Interviewer: The target is a bacterial DUF86 domain-containing protein: MSIRHDRDLLEDIISSIEKIESYCEELNYSEFLNDSKTQDAIIRNKEIIGEAVSRVSIELKDNHPEIPWNNIKGTRNRLIHDYSGVNLDILWNIVKDDLPDLYLKITKIK

The starting binder is a nanobody: EVQLVESGGGVVQPGGSLRLSCVASRITDIIPMAAWYRQTPGNQRDWLATIYLRGLRRYADSVKGRFTVSRDNAKNTVYLQMNSLRPEDTALYYCRDRVTDYWGQGTLVTVSS

Structure prediction before any mutation:
Amino acid sequence: MSIRHDRDLLEDIISSIEKIESYCEELNYSEFLNDSKTQDAIIRNKEIIGEAVSRVSIELKDNHPEIPWNNIKGTRNRLIHDYSGVNLDILWNIVKDDLPDLYLKITKIK
Amino acid sequence: EVQLVESGGGVVQPGGSLRLSCVASRITDIIPMAAWYRQTPGNQRDWLATIYLRGLRRYADSVKGRFTVSRDNAKNTVYLQMNSLRPEDTALYYCRDRVTDYWGQGTLVTVSS
């Protein structure tokens, strides 16, 4: 996979994080729990992030061990269950903690 | 320690305009999620606007159409253009990096005749 293809994937990750953070601008946890439209929008963009992460080259991932590549992919599976709703507490923690951290690290990749 | 430095505050007549600036004082790094807030005495800080690295922008309803947030990445600077200013816009204005949670010390805007 070429370095240019990885750059496009990183840009997709950055864009999707920005969308999620913009949807949650000034939103508290109680408001989030009652806003199913915003929840769905966050989940969709989180799936886009997970897909882009899965396609990033092994070479880039090896050069950036500070980024938790496998955790980012794995969180999709923990969110969705066949007979249960989305775990909103996990989704909220992804938005508030994991995504800002990933964003900071991804934006530093040259 | 990184500090954000706001500038451009001052006294202006109603209907006037000001442009505020925000820059990281010790680092040439970009402010990836720059947000503007304002605070009047005895109140919590009110969110006004956020600009993201890729140019997405969000505004509070109270300032939509009058305030514009922008960025100049070559200067590592974020701006808040404030037009049609009203006395109720008088406040201490803060810049915040939403990613690192650093805040500036604020710049005072006074709108009075």
């Amino acid at each position: 996979m070429s370095i240019r293809h990885d750059r496009d994937l990183l840009e997709d990750i950055i864009s999707s994080i920005e969308k999620i953070e913009s949807y949650c601008e000034e939103l508290n946890y109680s408001e989030f729990l009652n806003d199913s439209k915003t929840q769905d929008a966050i989940i969709r963009n989180k799936e886009i992030i997970g897909e882009a992460v899965s396609r990033v080259s092994i070479e880039l991932k090896d050069n950036h061990p500070e980024i938790p590549w496998n955790n980012i992919k794995g969180t999709r599976n923990r969110l969705i269950h066949d007979y249960s709703g989305v775990n909103l507490d996990i989704l909220w923690n992804i938005v508030k903690d994991d995504l800002p951290d990933l964003y900071l690290k991804i934006t530093k990749i040259k | 320690e990184v500090q954000l430095v706001e500038s451009g505050g001052g006294v202006v007549q109603p209907g006037g305009s000001l442009r505020l600036s925000c820059v990281a004082s010790r680092i040439t790094d970009i402010i990836p999620m720059a947000a503007w807030y304002r605070q009047t005495p005895g109140n919590q800080r009110d969110w006004l606007a956020t600009i993201y690295l890729r140019g997405l922008r969000r505004y509070a309803d109270s300032v939509k159409g009058r305030f514009t947030v922008s960025r100049d990445n070559a200067k590592n600077t974020v701006y808040l253009q404030m037009n049609s200013l009203r006395p109720e816009d008088t406040a201490l204005y803060y810049c915040r990096d939403r990613v690192t949670d650093y805040w500036g010390q604020g710049t005072l805007v006074t709108v009075s005749s």

How does it sit?

Designer: Every structure and outcome here is computed, with no binding measured. Numbering runs sequentially along each chain, without an antibody scheme.

The nanobody covers a largely helical surface. Its CDR2 loop lies along the target's Glu18, Glu21, Ser22 and Glu25, while framework residues Trp47 and Tyr37 hydrogen-bond to target Glu25 and Glu26, respectively, in a loop. Beside this acidic strip, CDR1 and CDR3 meet at target Tyr103.

Interviewer: The binder's Arg58, in CDR2, rests against target Ser22 and hydrogen-bonds to its backbone. How does Arg58Ser affect the favourability of binding?

Designer: It is predicted to be about unchanged. Serine only grazes target Glu25, while binder Leu56 settles against target Glu18, so the arginine seems dispensable. The starting design remains the running best.

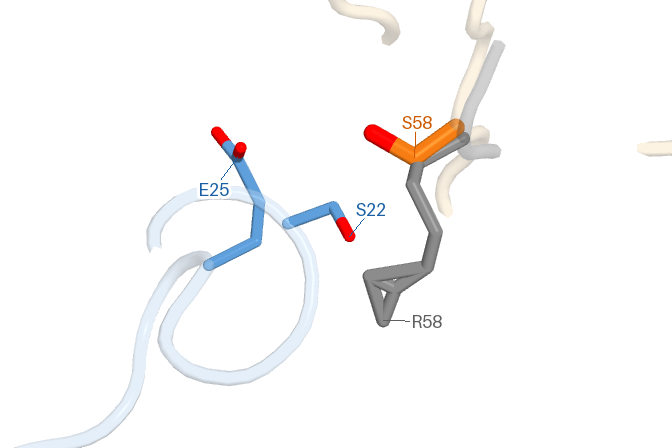
Arg58Ser near target Ser22 and Glu25, with the old side chain gray, the new one orange and target residues blue. Only one of the repeated predictions is pictured each time, with dashes for its possible hydrogen bonds; the text follows the consensus of the predictions, so the two can differ.

Interviewer: The binder's Thr50, also in CDR2, hydrogen-bonds to target Glu25. Does Thr50Arg strengthen, weaken or preserve binding?

Designer: Weakens it greatly, by this estimate, leaving no reliable pose. A positive charge looks suitable beside glutamate, but the long arginine may not fit here.

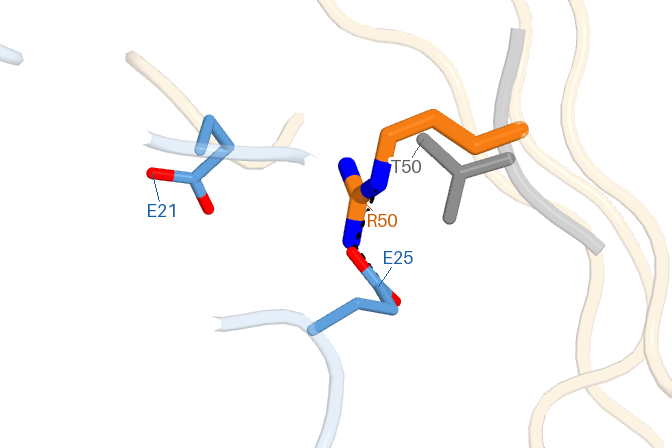
Thr50Arg near target Glu21 and Glu25.

Interviewer: Binder Tyr52 lies across target Glu18, Glu21 and Ser22, hydrogen-bonding to the Ser22 backbone and, like Thr50, to Glu25. Thr50Ser/Tyr52Arg would impair recognition. True?

Designer: True, predicted recognition suffers badly, and the mutant cannot be placed with confidence. Losing the ring's broad contact is a plausible cause, though both substitutions could contribute.

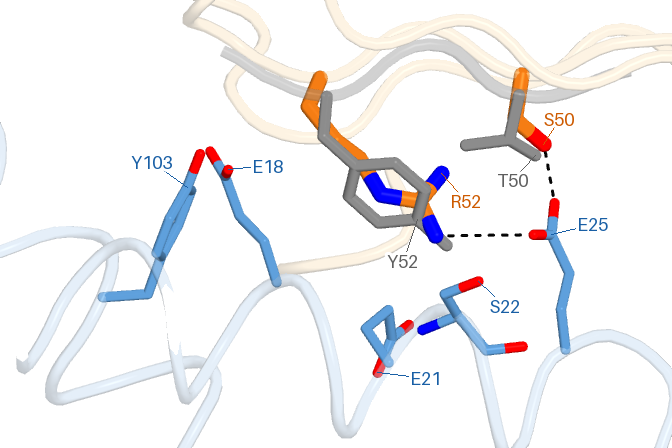
Thr50Ser/Tyr52Arg near target Glu18, Glu21, Ser22 and Glu25.

Interviewer: At those same two partners of target Glu25, is Thr50Tyr/Tyr52Ser likely to hurt the interaction?

Designer: Yes, it is predicted to hurt. Tyr50 touches target Ser22 and hydrogen-bonds to the backbone of target Glu18, a residue Ser52 also bonds to. Despite some other gains, binder Pro32 and Trp47 lose their hydrogen bonds to the target. A relocated tyrosine apparently cannot replace the original arrangement.

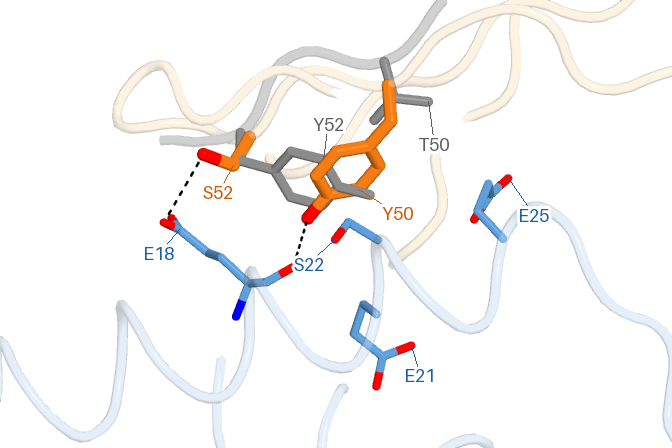
Thr50Tyr/Tyr52Ser near target Glu18, Glu21, Ser22 and Glu25.

Interviewer: In CDR1, Pro32 and Met33 touch target Tyr103, with Met33 also against Glu21. Binder Leu56 only brushes the helix that Tyr52 covers. How does Pro32Ile/Met33Trp/Tyr52Ala/Leu56His affect the favourability of binding?

Designer: It drops sharply in the prediction, with no dependable pose. Removing the tyrosine ring or crowding in tryptophan might explain it, but the effects cannot be separated.

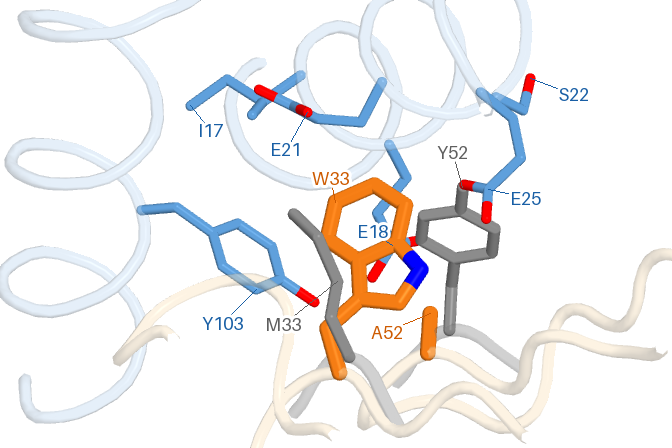
Met33Trp/Tyr52Ala near target Glu18, Glu21, Ser22, Glu25 and Tyr103.

Interviewer: In CDR2, Leu53 leans on target Thr107, and its backbone hydrogen-bonds to target Glu18. What is your estimate for Leu53Ser?

Designer: Much weaker predicted binding, and no trustworthy placement. Serine could still make a backbone bond, which suggests that leucine's nonpolar side chain matters.

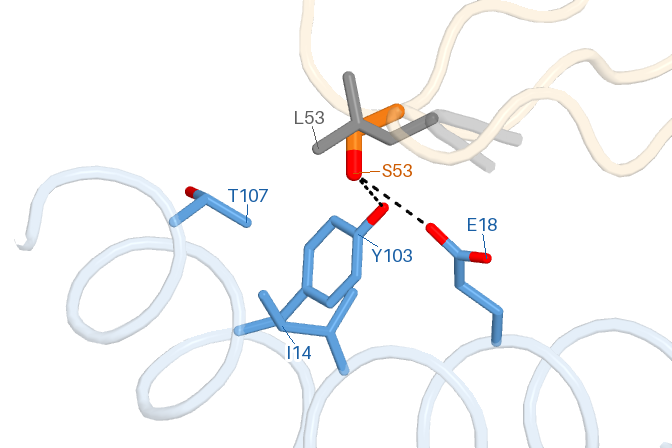
Leu53Ser near target Ile14, Glu18, Tyr103 and Thr107.

Interviewer: Leu53Arg, replacing that same contact with target Thr107, would impair recognition. True?

Designer: True, and severely, according to the model. No convincing pose emerges. Bulk alone seems insufficient when it comes with a charge and a different shape.

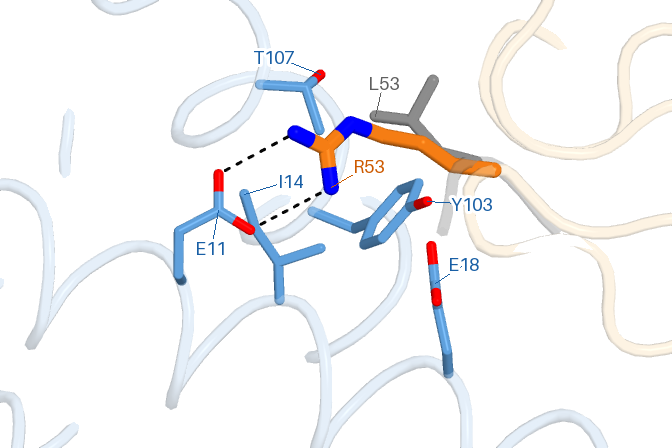
Leu53Arg near target Glu11, Ile14, Glu18, Tyr103 and Thr107.

Interviewer: Binder Arg54 and Arg98 form salt bridges with target Glu11 and Glu25, respectively. Binder Pro32 touches target Tyr103, while Thr100 in CDR3 has no steady partner. Is Pro32Leu/Arg54Asn/Arg98Glu/Thr100Gly likely to hurt?

Designer: Yes, the predicted harm is large, and the pose is uncertain. Glu98 may be repelled by the acidic strip, although this mutant does not isolate it.

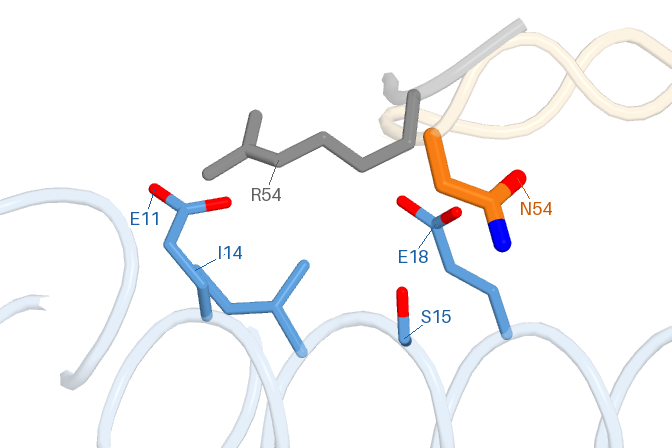
Arg54Asn, laid onto the earlier design's pose, near target Glu11, Ile14, Ser15 and Glu18.

Interviewer: Back to the leucine against target Thr107. How does Leu53Glu affect the favourability of binding?

Designer: Computed favourability falls steeply, with no settled pose. Repulsion from target Glu18 is possible, but serine, arginine and glutamate all share a simpler likely fault: they give up leucine's hydrophobic fit.

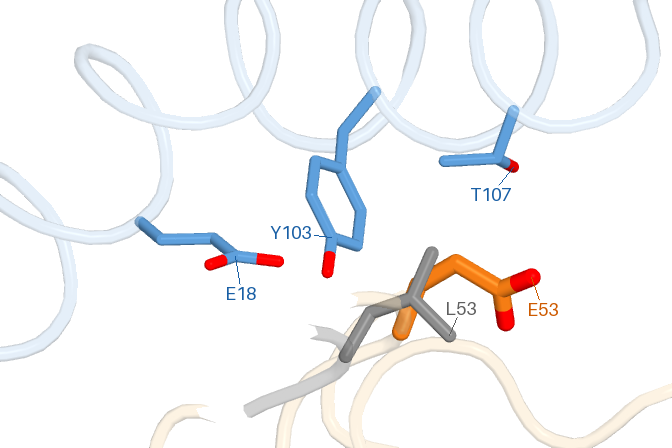
Leu53Glu near target Glu18, Tyr103 and Thr107.

Interviewer: Besides pairing with target Glu11, Arg54 in CDR2 touches target Ile14 and Glu18, bonding to the latter through its own backbone. Does Arg54Thr strengthen, weaken or preserve binding?

Designer: Strengthens, by this estimate. Threonine keeps the backbone bond and adds another hydrogen bond to Glu18, which binder Leu56 now rests against too. A short hydroxyl side chain may be worth more here than a flexible arginine's salt bridge. This mutant becomes the running best.

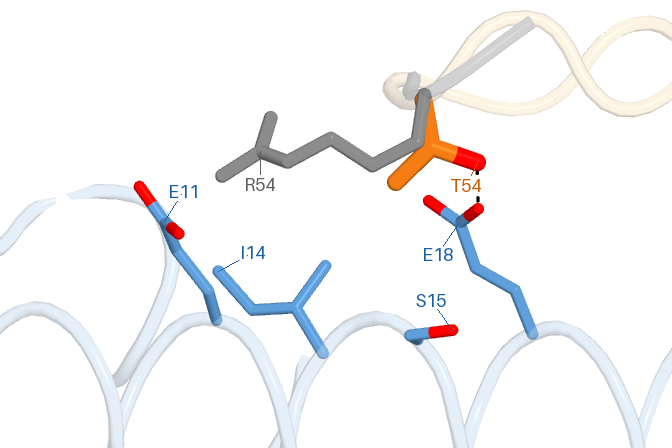
Arg54Thr near target Glu11, Ile14, Ser15 and Glu18.

Interviewer: Binder Pro32 meets target Tyr103 through packing and a backbone hydrogen bond, while binder Thr100 has no stable contact. Pro32Leu/Thr100Arg would impair recognition. True?

Designer: Not true; predicted recognition improves. Leu32 loses that bond but spans target Tyr103 and Thr107, and Arg100 reaches target Leu104. Wider coverage of this helix probably outweighs the packing that binder Arg98 loses at target Glu25. Both substitutions join Thr54 in the running best.

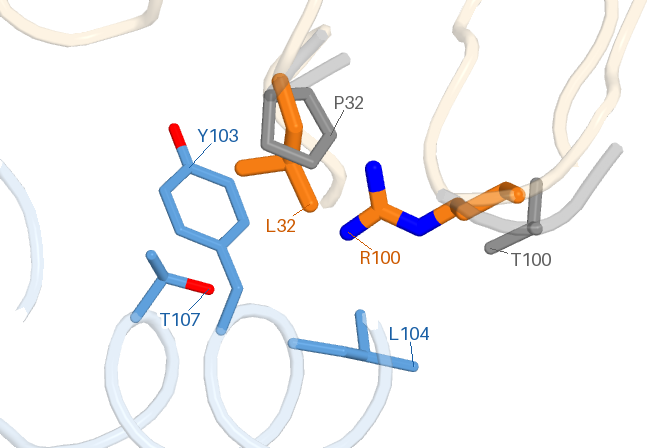
Pro32Leu/Thr100Arg near target Tyr103, Leu104 and Thr107.

Interviewer: With Leu32 on target Tyr103 and Thr107, and its neighbour Met33 on target Glu21 and Tyr103, is Leu32Thr/Met33Tyr likely to hurt?

Designer: Yes, it is expected to hurt badly. Tyr33 keeps methionine's partners, but Thr32 no longer reaches Thr107, and binder Arg98 loses a salt bridge it had with target Glu21. Either loss could matter.

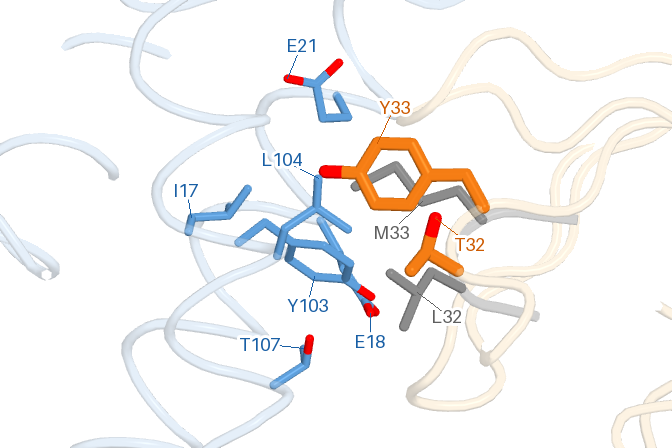
Leu32Thr/Met33Tyr near target Glu21, Tyr103 and Thr107.

Interviewer: Binder Tyr52 spans the acidic strip, while Leu56, Arg58 and Arg100 touch target Glu18, Ser22 and Leu104, respectively. How does Tyr52Asn/Leu56Gln/Arg58Thr/Arg100Gly affect the favourability of binding?

Designer: It goes far down in the model, which finds no reliable arrangement. Every mutant lacking Tyr52 has fared worse, pointing to that ring, though other substitutions always accompany its loss.

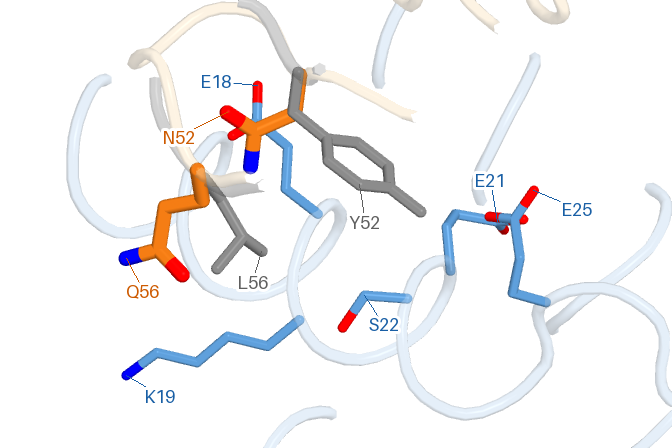
Tyr52Asn/Leu56Gln, laid onto the earlier design's pose, near target Glu18, Lys19, Glu21, Ser22 and Glu25.

Interviewer: Leu32Ala/Arg100Lys changes the pair covering target Tyr103, Thr107 and Leu104. Does it strengthen, weaken or preserve binding?

Designer: Weakens it greatly, by this estimate. Ala32 retains only Tyr103, and Lys100 scarcely reaches Leu104. Binder Leu53 gains a backbone hydrogen bond to Tyr103, apparently too little to offset the thinner packing.

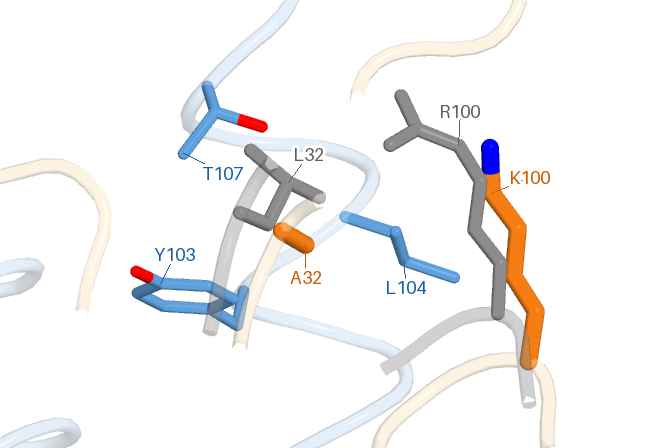
Leu32Ala/Arg100Lys near target Tyr103, Leu104 and Thr107.

Interviewer: Arg57, in CDR2, has no lasting contact with the target. Arg57Lys would impair recognition. True?

Designer: Not true; modelled recognition stays about steady. Lysine finds no partner either and keeps the charge, which probably explains why. The running best retains Arg57.

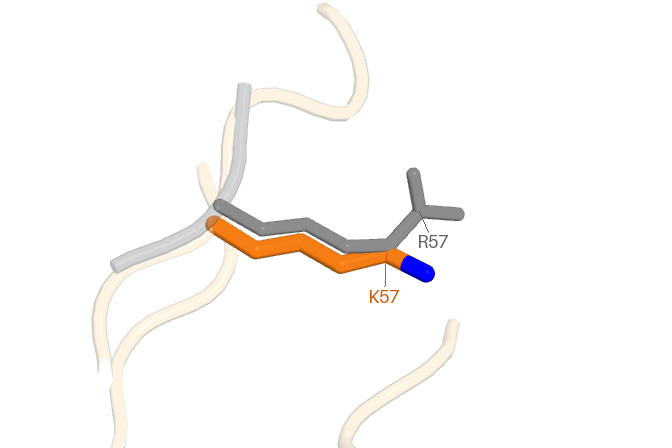
Arg57Lys, with no target residue close enough to draw.

Interviewer: Binder Thr54 presses against and hydrogen-bonds to target Glu18, while Arg100 touches target Leu104. Is Thr54Ser/Arg100Tyr likely to hurt?

Designer: Yes, the prediction says it does. Ser54 keeps both hydrogen bonds but loses the packing, and Tyr100 still touches Leu104. Threonine's methyl group may matter, as may arginine's charge.

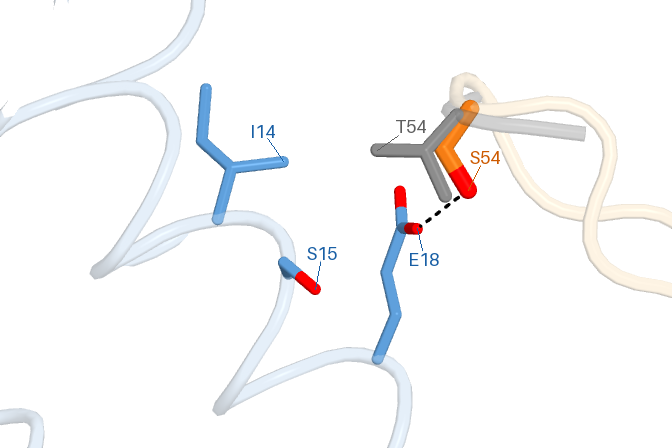
Thr54Ser near target Ile14, Ser15 and Glu18.

Interviewer: Binder Met33 touches target Glu21 and Tyr103, and Arg98 in CDR3 forms salt bridges with target Glu21 and Glu25. How does Met33Phe/Arg98Thr affect the favourability of binding?

Designer: It is predicted to go down. Phe33 keeps the same partners, while Thr98 hydrogen-bonds to Glu21 and touches Glu25. The pose shifts, moving binder Leu32 off target Tyr103 and Thr107 onto target Pro100. That displacement and the missing salt bridges are plausible costs.

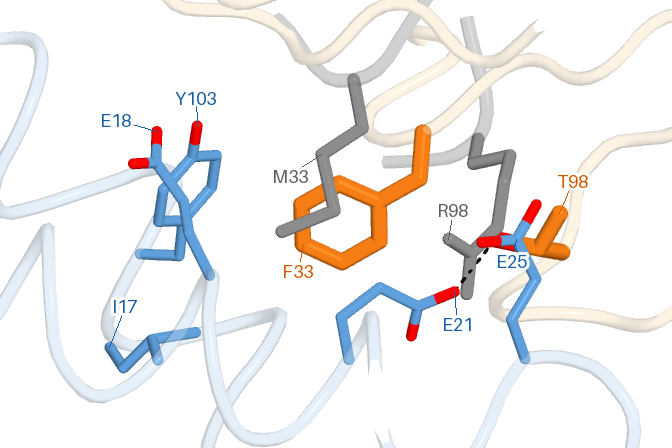
Met33Phe/Arg98Thr near target Glu21, Glu25 and Tyr103.

Interviewer: In CDR1, Thr28 has no steady partner. Binder Arg58 contacts target Ser22, Arg98 bridges those two glutamates, and Val99 lies on target Tyr103 and Leu104. Does Thr28Ile/Arg58Ser/Arg98Lys/Val99Ala strengthen, weaken or preserve binding?

Designer: Strengthens, by this estimate, so all four enter the running best. Ile28 has no steady partner either, Ser58 grazes target Glu25, Lys98 bridges only to Glu25, and Ala99 keeps only Tyr103. Binder Leu56 gains target Lys19, while Arg100 leaves target Leu104. These contacts, mostly losses, don't explain the improvement.

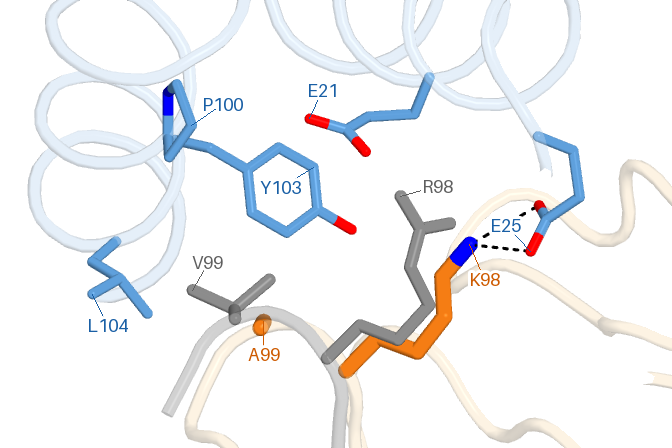
Arg98Lys/Val99Ala near target Glu21, Glu25, Tyr103 and Leu104.

Interviewer: Binder Leu32 and Ala99 both touch target Tyr103, with Leu32 also on Thr107. Leu32Asp/Ala99Thr would impair recognition. True?

Designer: True, the predicted impairment is large, with no credible pose. Burying aspartate's charge against an aromatic ring is probably costly, though Thr99 may contribute. Neither is kept.

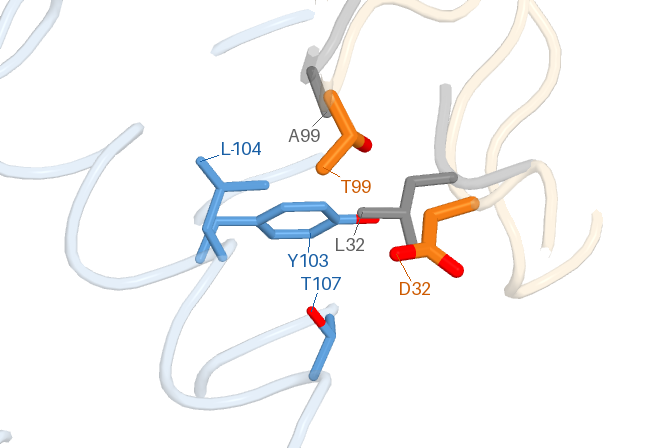
Leu32Asp/Ala99Thr, laid onto the earlier design's pose, near target Tyr103, Leu104 and Thr107.

Interviewer: Which design comes out best overall?

Designer: The one carrying Thr28Ile/Pro32Leu/Arg54Thr/Arg58Ser/Arg98Lys/Val99Ala/Thr100Arg. It is predicted to bind far better than the start, with a confidently modelled interface. Its sequence is: EVQLVESGGGVVQPGGSLRLSCVASRIIDIILMAAWYRQTPGNQRDWLATIYLTGLRSYADSVKGRFTVSRDNAKNTVYLQMNSLRPEDTALYYCRDKARDYWGQGTLVTVSS

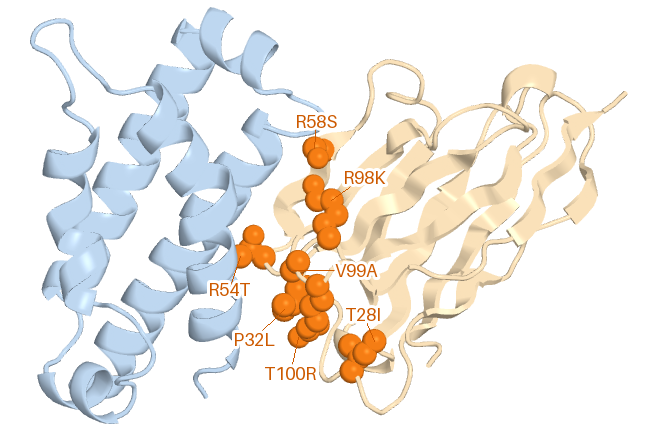
The final complex, with the target pale blue, the binder pale orange and side chains that differ from the start as orange spheres.

Interviewer: What does this target want from a binder?

Designer: Along the acidic strip, the predictions favor close packing with hydrogen bonds: binder Tyr52 across the helix, Trp47 at target Glu25, and compact Thr54 at target Glu18. They also appear to favor a positive residue at binder position 98, paired with Glu25.

Around target Tyr103 and Thr107, they favor nonpolar side chains: leucine at binder positions 32 and 53, flexible methionine at 33, and as little as alanine at 99. Leu53 and Thr54 have the clearest support, from single substitutions, while binder positions 57 and 58 tolerate the changes tried.

The predictions argue against polar or charged replacements for Leu53 and, less directly, against shrinking Leu32, putting aromatics at 33 or removing Tyr52. An acidic target does not welcome arginine everywhere: at binder positions 50, 53 and 54, a smaller uncharged residue is predicted to do better.